The target was a DUF6881 domain-containing protein from Gammaproteobacteria: MATYIYSKWHGSPQGSPVEFYSELDNERYEIRKVEVFRDGSYGYADKSNATKSTKLGVVPVPSIEEIAGDPEFDARVITQKQFDEKWQEATSK

The starting binder was a 115-residue nanobody: QLQLVESGGGLVQAGGSMRLSCAASRNFRTYEMGWHRQAPGKQRELVAKISGGSTNYADSVKGRFTISRDNTKNTVYLQMNSLKVEDTAVYYCAAFLILSRQGYWGQGTQVTVSS

The predicted pose of the binder on its target:
Amino acid sequence: MATYIYSKWHGSPQGSPVEFYSELDNERYEIRKVEVFRDGSYGYADKSNATKSTKLGVVPVPSIEEIAGDPEFDARVITQKQFDEKWQEATSK
Amino acid sequence: QLQLVESGGGLVQAGGSMRLSCAASRNFRTYEMGWHRQAPGKQRELVAKISGGSTNYADSVKGRFTISRDNTKNTVYLQMNSLKVEDTAVYYCAAFLILSRQGYWGQGTQVTVSS
């Protein structure tokens, strides 16, 4: 059963993503990911495809509590529907 | 921004031991932490990394070096045993955000191993 999360990076430097939409497996490895950049452009990745600057991570994503414990981040659980809508938006552009 | 400060480097005899420390300016649970080194005239190379309880080591240091962390002190350590002259390098602490590819580096600490 996959977990879906949203993270916002308030301390994001220029050229790095400001928001993340993540689909995670049971061990919290990324299955799909959308990155939102400051100019409103998207990066995305899955097992087979990725935009130039976006890659699936190779280590487990920390818990929501761990991410939100960093003062530069907010994080929350989202629904599959919320993730899929963002995924469709990112991959159709 | 996350800031990293290394300490513990210096001169040590071959066969000896040394422990490096990396103090982070805040918790680093959202980062993969690591030690890299750069010998004169060479490219910087990964030595060891740690995240979520998992560790990984360069082949050249396996069995001799141990990376560890103390989350309550926001500190990462590199215990270096059985040191060799070829371990001579500037050692850098690095943090890479797990959610992205953003990295932060310390200023480095010199380790010199004499024969």

The target site combined aromatic residues (Trp9, Phe20, Phe73), a nonpolar loop stretch (Val59 to Pro62) and helical Ile67 with the acidic Glu66, Asp70 and Glu72. The binder's CDR3 loop laid Leu97, Ile98 and Leu99 on the nonpolar surface, while CDR1 met the acidic part through Arg26 and Thr30. Numbering is sequential along each chain and follows no antibody scheme.

All structures and binding outcomes were computed, not measured. Each mutant was made from, and compared with, the running best, initially the starting binder.

## T30P

With T30P, the predicted association with the target deteriorated sharply. The binder's Thr30 had rested against target Ile67 and hydrogen-bonded to Asp70, whereas the mutant could not be placed reliably. Proline lacks a hydroxyl and restricts the backbone, so it may have distorted CDR1 as well as removing those contacts.

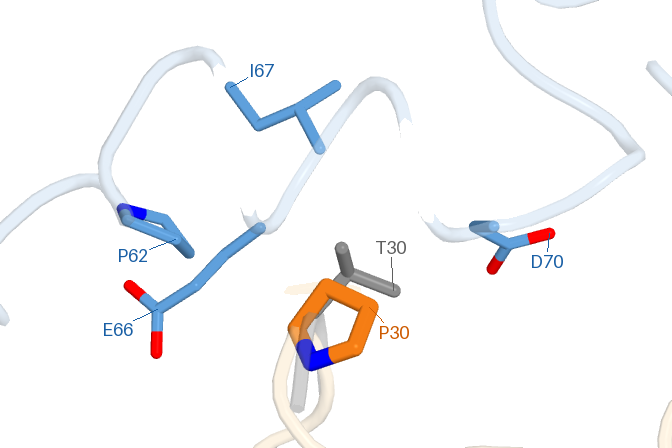
T30P is laid onto the earlier pose, with the old side chain gray, the new one orange, and target Pro62, Glu66, Ile67 and Asp70 blue. These views use one predicted model apiece and draw its polar contacts as dashes; the discussion ignores those that don't recur across predictions.

## N27S/S51E

When N27S/S51E was introduced, the computed verdict for binding was impairment. Binder position 27, in CDR1, went from grazing target Gly69 to grazing Asp70, and position 51, in CDR2, from target Val59 to Pro60. Such faint contacts do not explain the loss, though added negative charge may have suited this acidic site poorly.

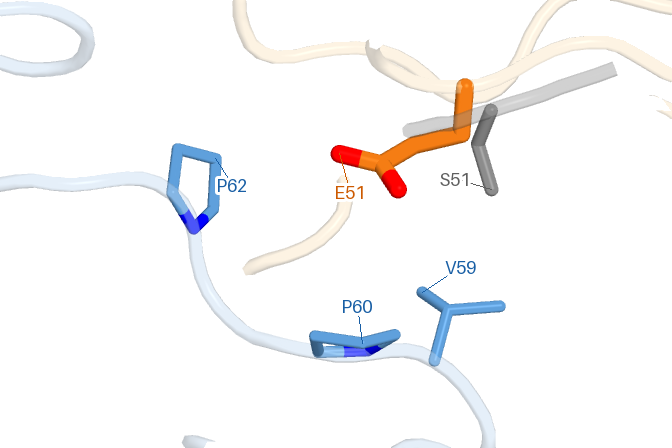
S51E is shown beside target Val59, Pro60 and Pro62.

## R29K

R29K left the predicted affinity about unchanged. In CDR1, Arg29 had only brushed target Pro62 and Glu66, and lysine settled against Glu66. Both side chains are long and positive, which plausibly made them interchangeable here. The starting binder remained the running best.

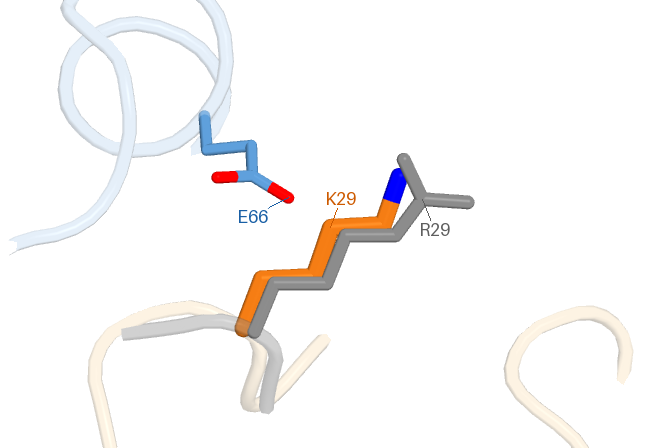
R29K is shown next to target Glu66.

## I98V/S100L

The modelled affinity of I98V/S100L, set against the running best, came out far behind. In CDR3, Ile98 had lain against target Val59 and Pro62, and Ser100 against target Phe20; the mutant had no dependable pose. Valine shortened one side chain while leucine enlarged the other, and either could have spoiled the fit.

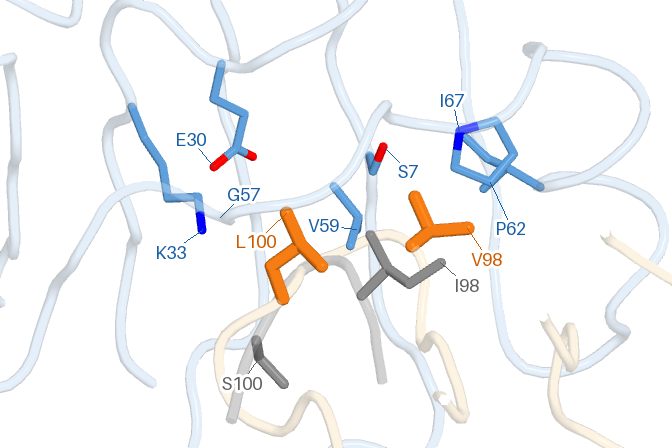
I98V/S100L is shown with target residues including Lys33, Val59, Pro62 and Ile67.

## R26V/S100L

With R26V/S100L, the predicted association weakened greatly, and no convincing complex emerged. Valine could not replace the salt bridge from the binder's Arg26 to target Glu72, and had less reach toward target Pro71. Leucine again displaced the small serine beside target Phe20, so the loss could not be assigned to charge alone.

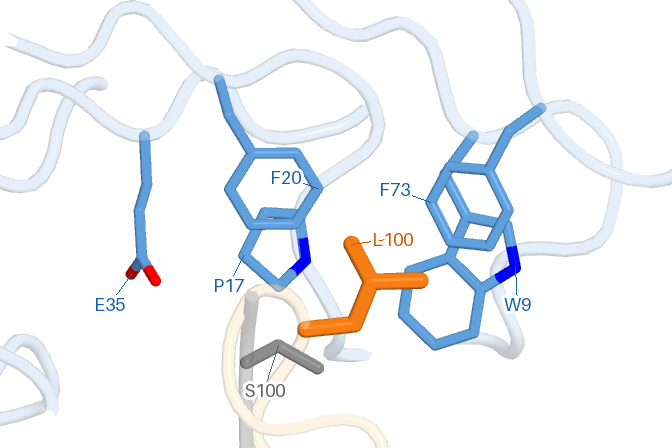
S100L is laid onto the earlier pose among target Trp9, Pro17, Phe20, Glu35 and Phe73.

## S100L/Q102N

For S100L/Q102N, the computed verdict was severe impairment, with the binder's placement left uncertain. Its Gln102 had contacted target Trp9 and Pro13 and hydrogen-bonded to Ser16, partners that the shorter asparagine might not reach. Leu100 was the common suspect in three large losses, although it was never tested alone.

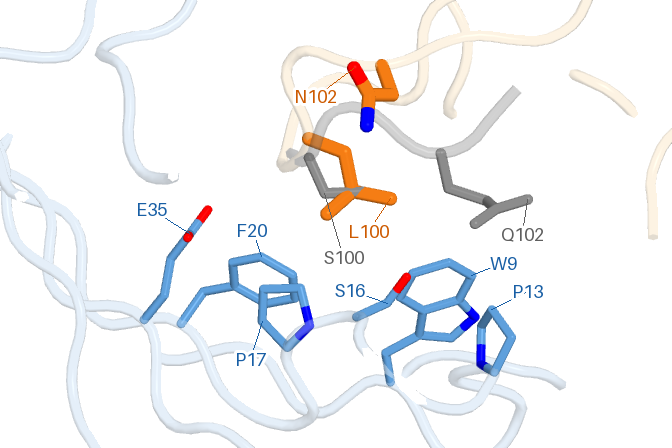
S100L/Q102N is shown with target Trp9, Pro13, Ser16, Pro17, Phe20 and Glu35.

## I98D/Q102G

I98D/Q102G lowered the predicted affinity drastically and gave no trustworthy pose. Aspartate put a charge where the binder's Ile98 had met nonpolar target Val59 and Pro62, and burying an unpaired charge is costly. Glycine removed the side chain that had reached target Trp9, Pro13 and Ser16. Either replacement might have loosened CDR3.

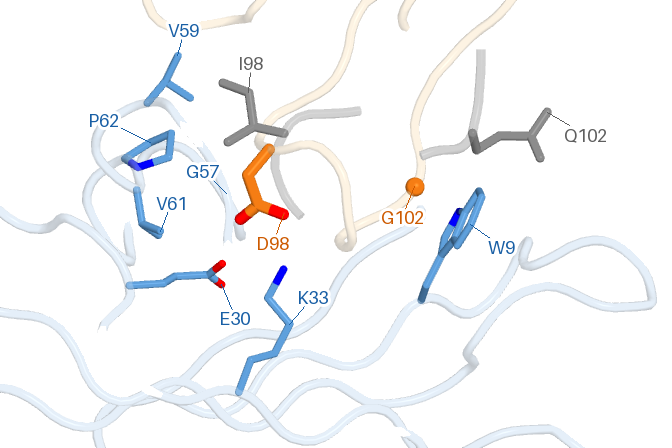
I98D/Q102G is shown with target residues including Trp9, Val59, Val61 and Pro62.

## R26K/Q102T

The modelled affinity of R26K/Q102T came out ahead, and this mutant became the running best. The binder's Lys26 gave up arginine's contact with target Pro71 but formed salt bridges to Asp70 as well as Glu72. Its Thr102 lost target Pro13 while keeping the Trp9 contact and the hydrogen bond to Ser16. Better charge pairing was a plausible cause, but the two replacements were not separated.

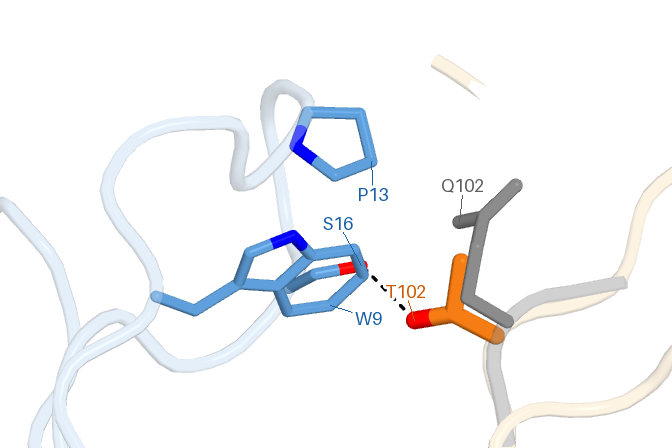
Q102T is shown beside target Trp9, Pro13 and Ser16.

## R29H

With R29H, the predicted association seemed to hold, and the replacement was not carried forward. Histidine, like the binder's Arg29, only skimmed target Pro62 and Glu66. Since histidine is mostly neutral, a positive charge here apparently mattered little.

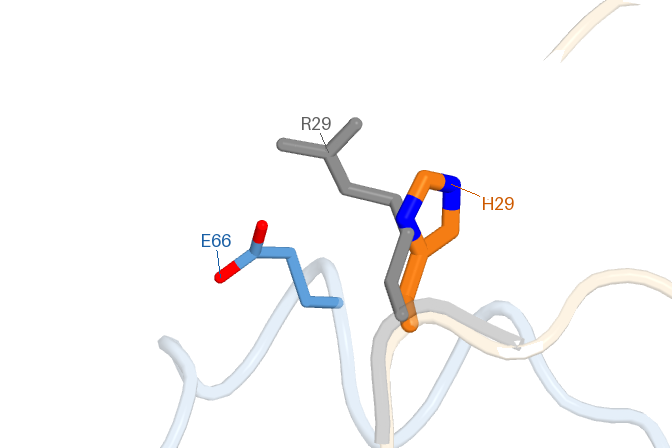
R29H is shown next to target Glu66.

## N27W/L97V

Once N27W/L97V was introduced, binding was predicted to suffer. The binder's Trp27 pressed against target Gly69 and Asp70, which asparagine had hardly reached, while Val97 kept leucine's contact with target Trp9 but lost Phe73. Binder Thr30 gained contacts with target Phe73 and Asp70, including a hydrogen bond to the latter. However, binder Lys26 lost its salt bridge to Asp70, and binder Gln1 its backbone hydrogen bond to target Glu72. Either the shorter side chain at 97 or a rearranged CDR1 could have outweighed the gains.

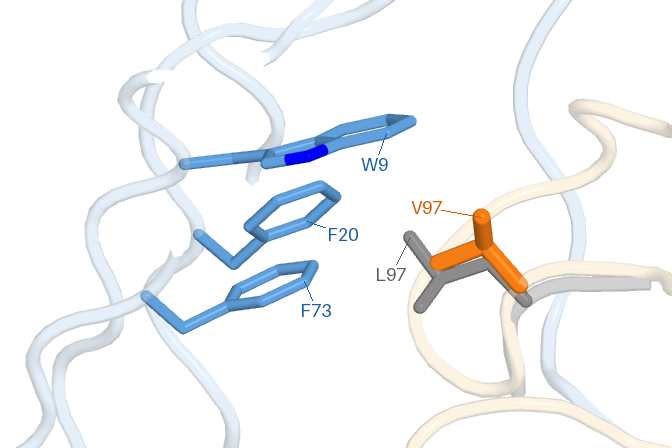
L97V is shown among target Trp9, Phe20 and Phe73.

## I98W

I98W cut the predicted affinity steeply. The binder's Ile98 had fitted against target Val59, Val61 and Pro62; tryptophan left Val59 and extended to Ile67 and Phe73, and the pose shifted. Binder Leu99 traded target Val61 for Trp9, and binder Glu32 met target Val59. The links from binder Gln1 to target Glu72 and from binder Lys26 to target Asp70 broke. The large ring apparently found room only by displacing the rest of the interface.

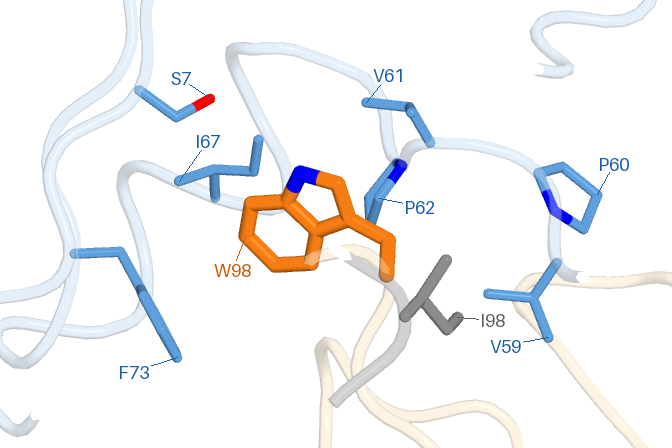
I98W is shown with target residues including Val59, Val61, Pro62, Ile67 and Phe73.

## T30I

Set against the running best, T30I came out ahead in computed affinity and was carried forward. In the running best, Thr30 had touched only target Ile67, without its original hydrogen bond to Asp70. Isoleucine reached target Pro62, Glu66, Ile67, Asp70 and Phe73, although binder Leu99 lost target Val61. Isoleucine branches near the backbone as threonine does, so it probably preserved the loop's shape while burying more nonpolar surface.

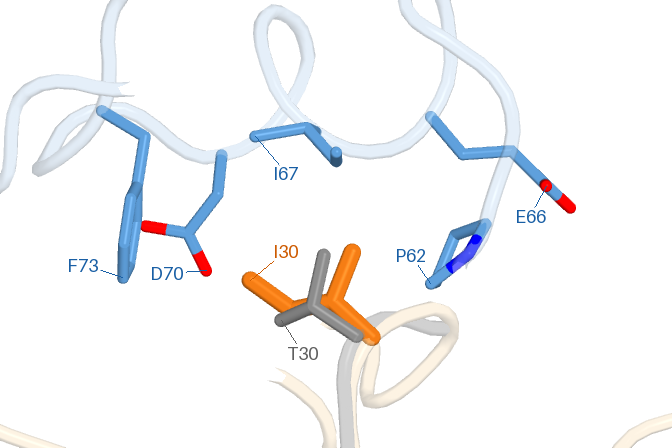
T30I is shown among target Pro62, Glu66, Ile67, Asp70 and Phe73.

## I30K/I98W

With I30K/I98W, the predicted association deteriorated badly, leaving no reliable pose. Lysine brought a charge to where the binder's Ile30 had nestled against target Pro62, Ile67 and Phe73, albeit near acidic residues. Trp98 had already been damaging by itself, so lysine's share remained unknown.

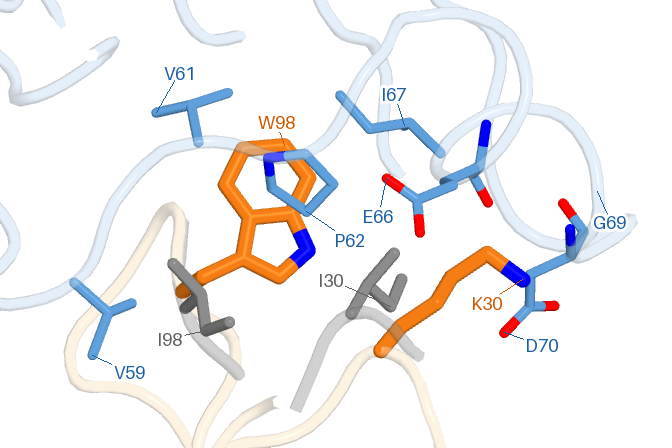
I30K/I98W is shown with target residues including Val59, Pro62, Glu66, Ile67 and Asp70.

## S51M/S100H

For S51M/S100H, the computed verdict was essentially no change, and neither replacement was kept. The binder's Met51 made fuller contact with target Val59, and His100 retained target Pro17 and Phe20 while adding a hydrogen bond to Glu35. Binder Lys26 gained packing against target Asp70 and Pro71, but binder Thr102 lost its hydrogen bond to target Ser16. These changes may have cancelled. The tolerance of histidine suggested that any trouble with leucine at 100 involved shape or polarity more than size.

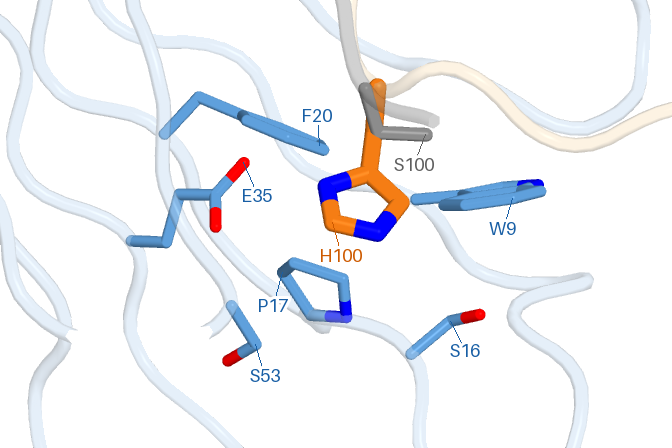
S100H is shown with target residues including Pro17, Phe20 and Glu35.

## K26G/I30F

K26G/I30F greatly reduced the expected affinity, and the complex could not be modelled with confidence. Glycine removed the binder's salt bridges to target Asp70 and Glu72. Phenylalanine's rigid ring may also have overfilled the space beside target Ile67 and Phe73, but the effects could not be separated.

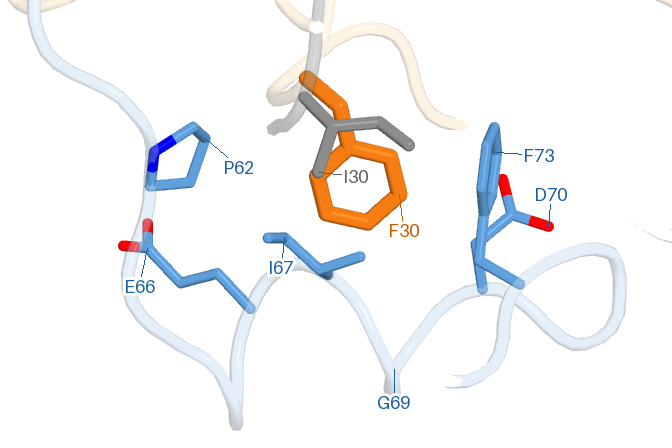
I30F is shown among target Pro62, Glu66, Ile67, Gly69, Asp70 and Phe73.

## R101G/T102Y

The predicted affinity of R101G/T102Y came out ahead of the running best, and both replacements were kept. The binder's Arg101 had lain against target Lys55, whereas glycine made no lasting contact, perhaps relieving repulsion between like charges. Binder Tyr102 gave up the hydrogen bond to target Ser16 but covered Pro13 as well as Trp9, both good partners for an aromatic ring. Binder Ser100 lost target Pro17. Either replacement, or both, could have supplied the gain.

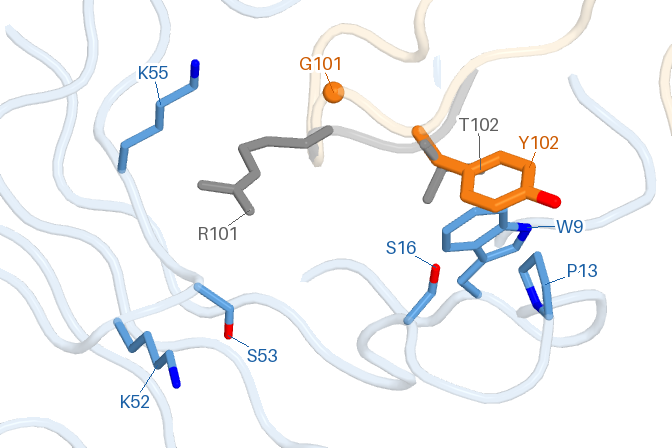
R101G/T102Y is shown with target residues including Trp9, Pro13, Ser16 and Lys55.

## The overall best and its lessons

The overall best carried R26K/T30I/R101G/Q102Y, had a confidently modelled interface, and was predicted to bind far better than the start: QLQLVESGGGLVQAGGSMRLSCAASKNFRIYEMGWHRQAPGKQRELVAKISGGSTNYADSVKGRFTISRDNTKNTVYLQMNSLKVEDTAVYYCAAFLILSGYGYWGQGTQVTVSS

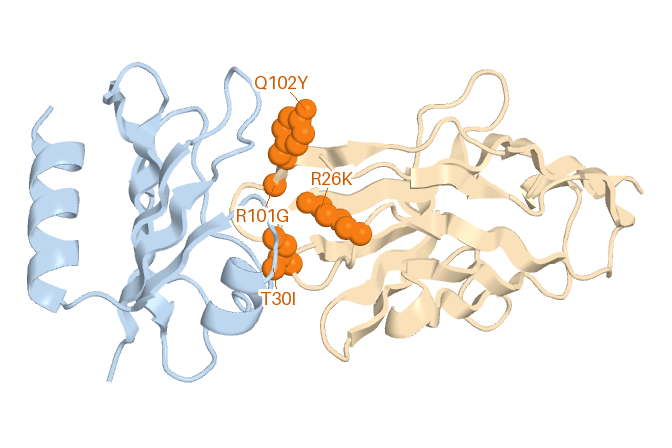
The whole final complex is shown with the target pale blue, the binder pale orange, and side chains that differ from the start as orange spheres.

The predictions favored an aliphatic core on the binder: Leu97 against target Trp9 and Phe73, Ile98 against target Val59 and Pro62, and Ile30 among target Pro62, Ile67 and Phe73. Binder Leu99, never replaced, contacted target Phe20, Ile67 and Phe73 and made a backbone hydrogen bond to Lys33. Around that core, paired replacements pointed to a lysine at binder position 26 facing target Asp70 and Glu72, an aromatic ring at 102 over target Trp9 and Pro13, and no positive charge at 101 beside target Lys55. Binder position 100 accommodated polar serine or histidine, and position 29 was permissive.

The predictions argued most directly against proline at binder position 30 and tryptophan at 98. Less certainly, because the replacements came in pairs, they disfavored leucine at 100, lysine or phenylalanine at 30, a shorter side chain at 97 or 98, a charge at 98, and loss of the positive charge at 26.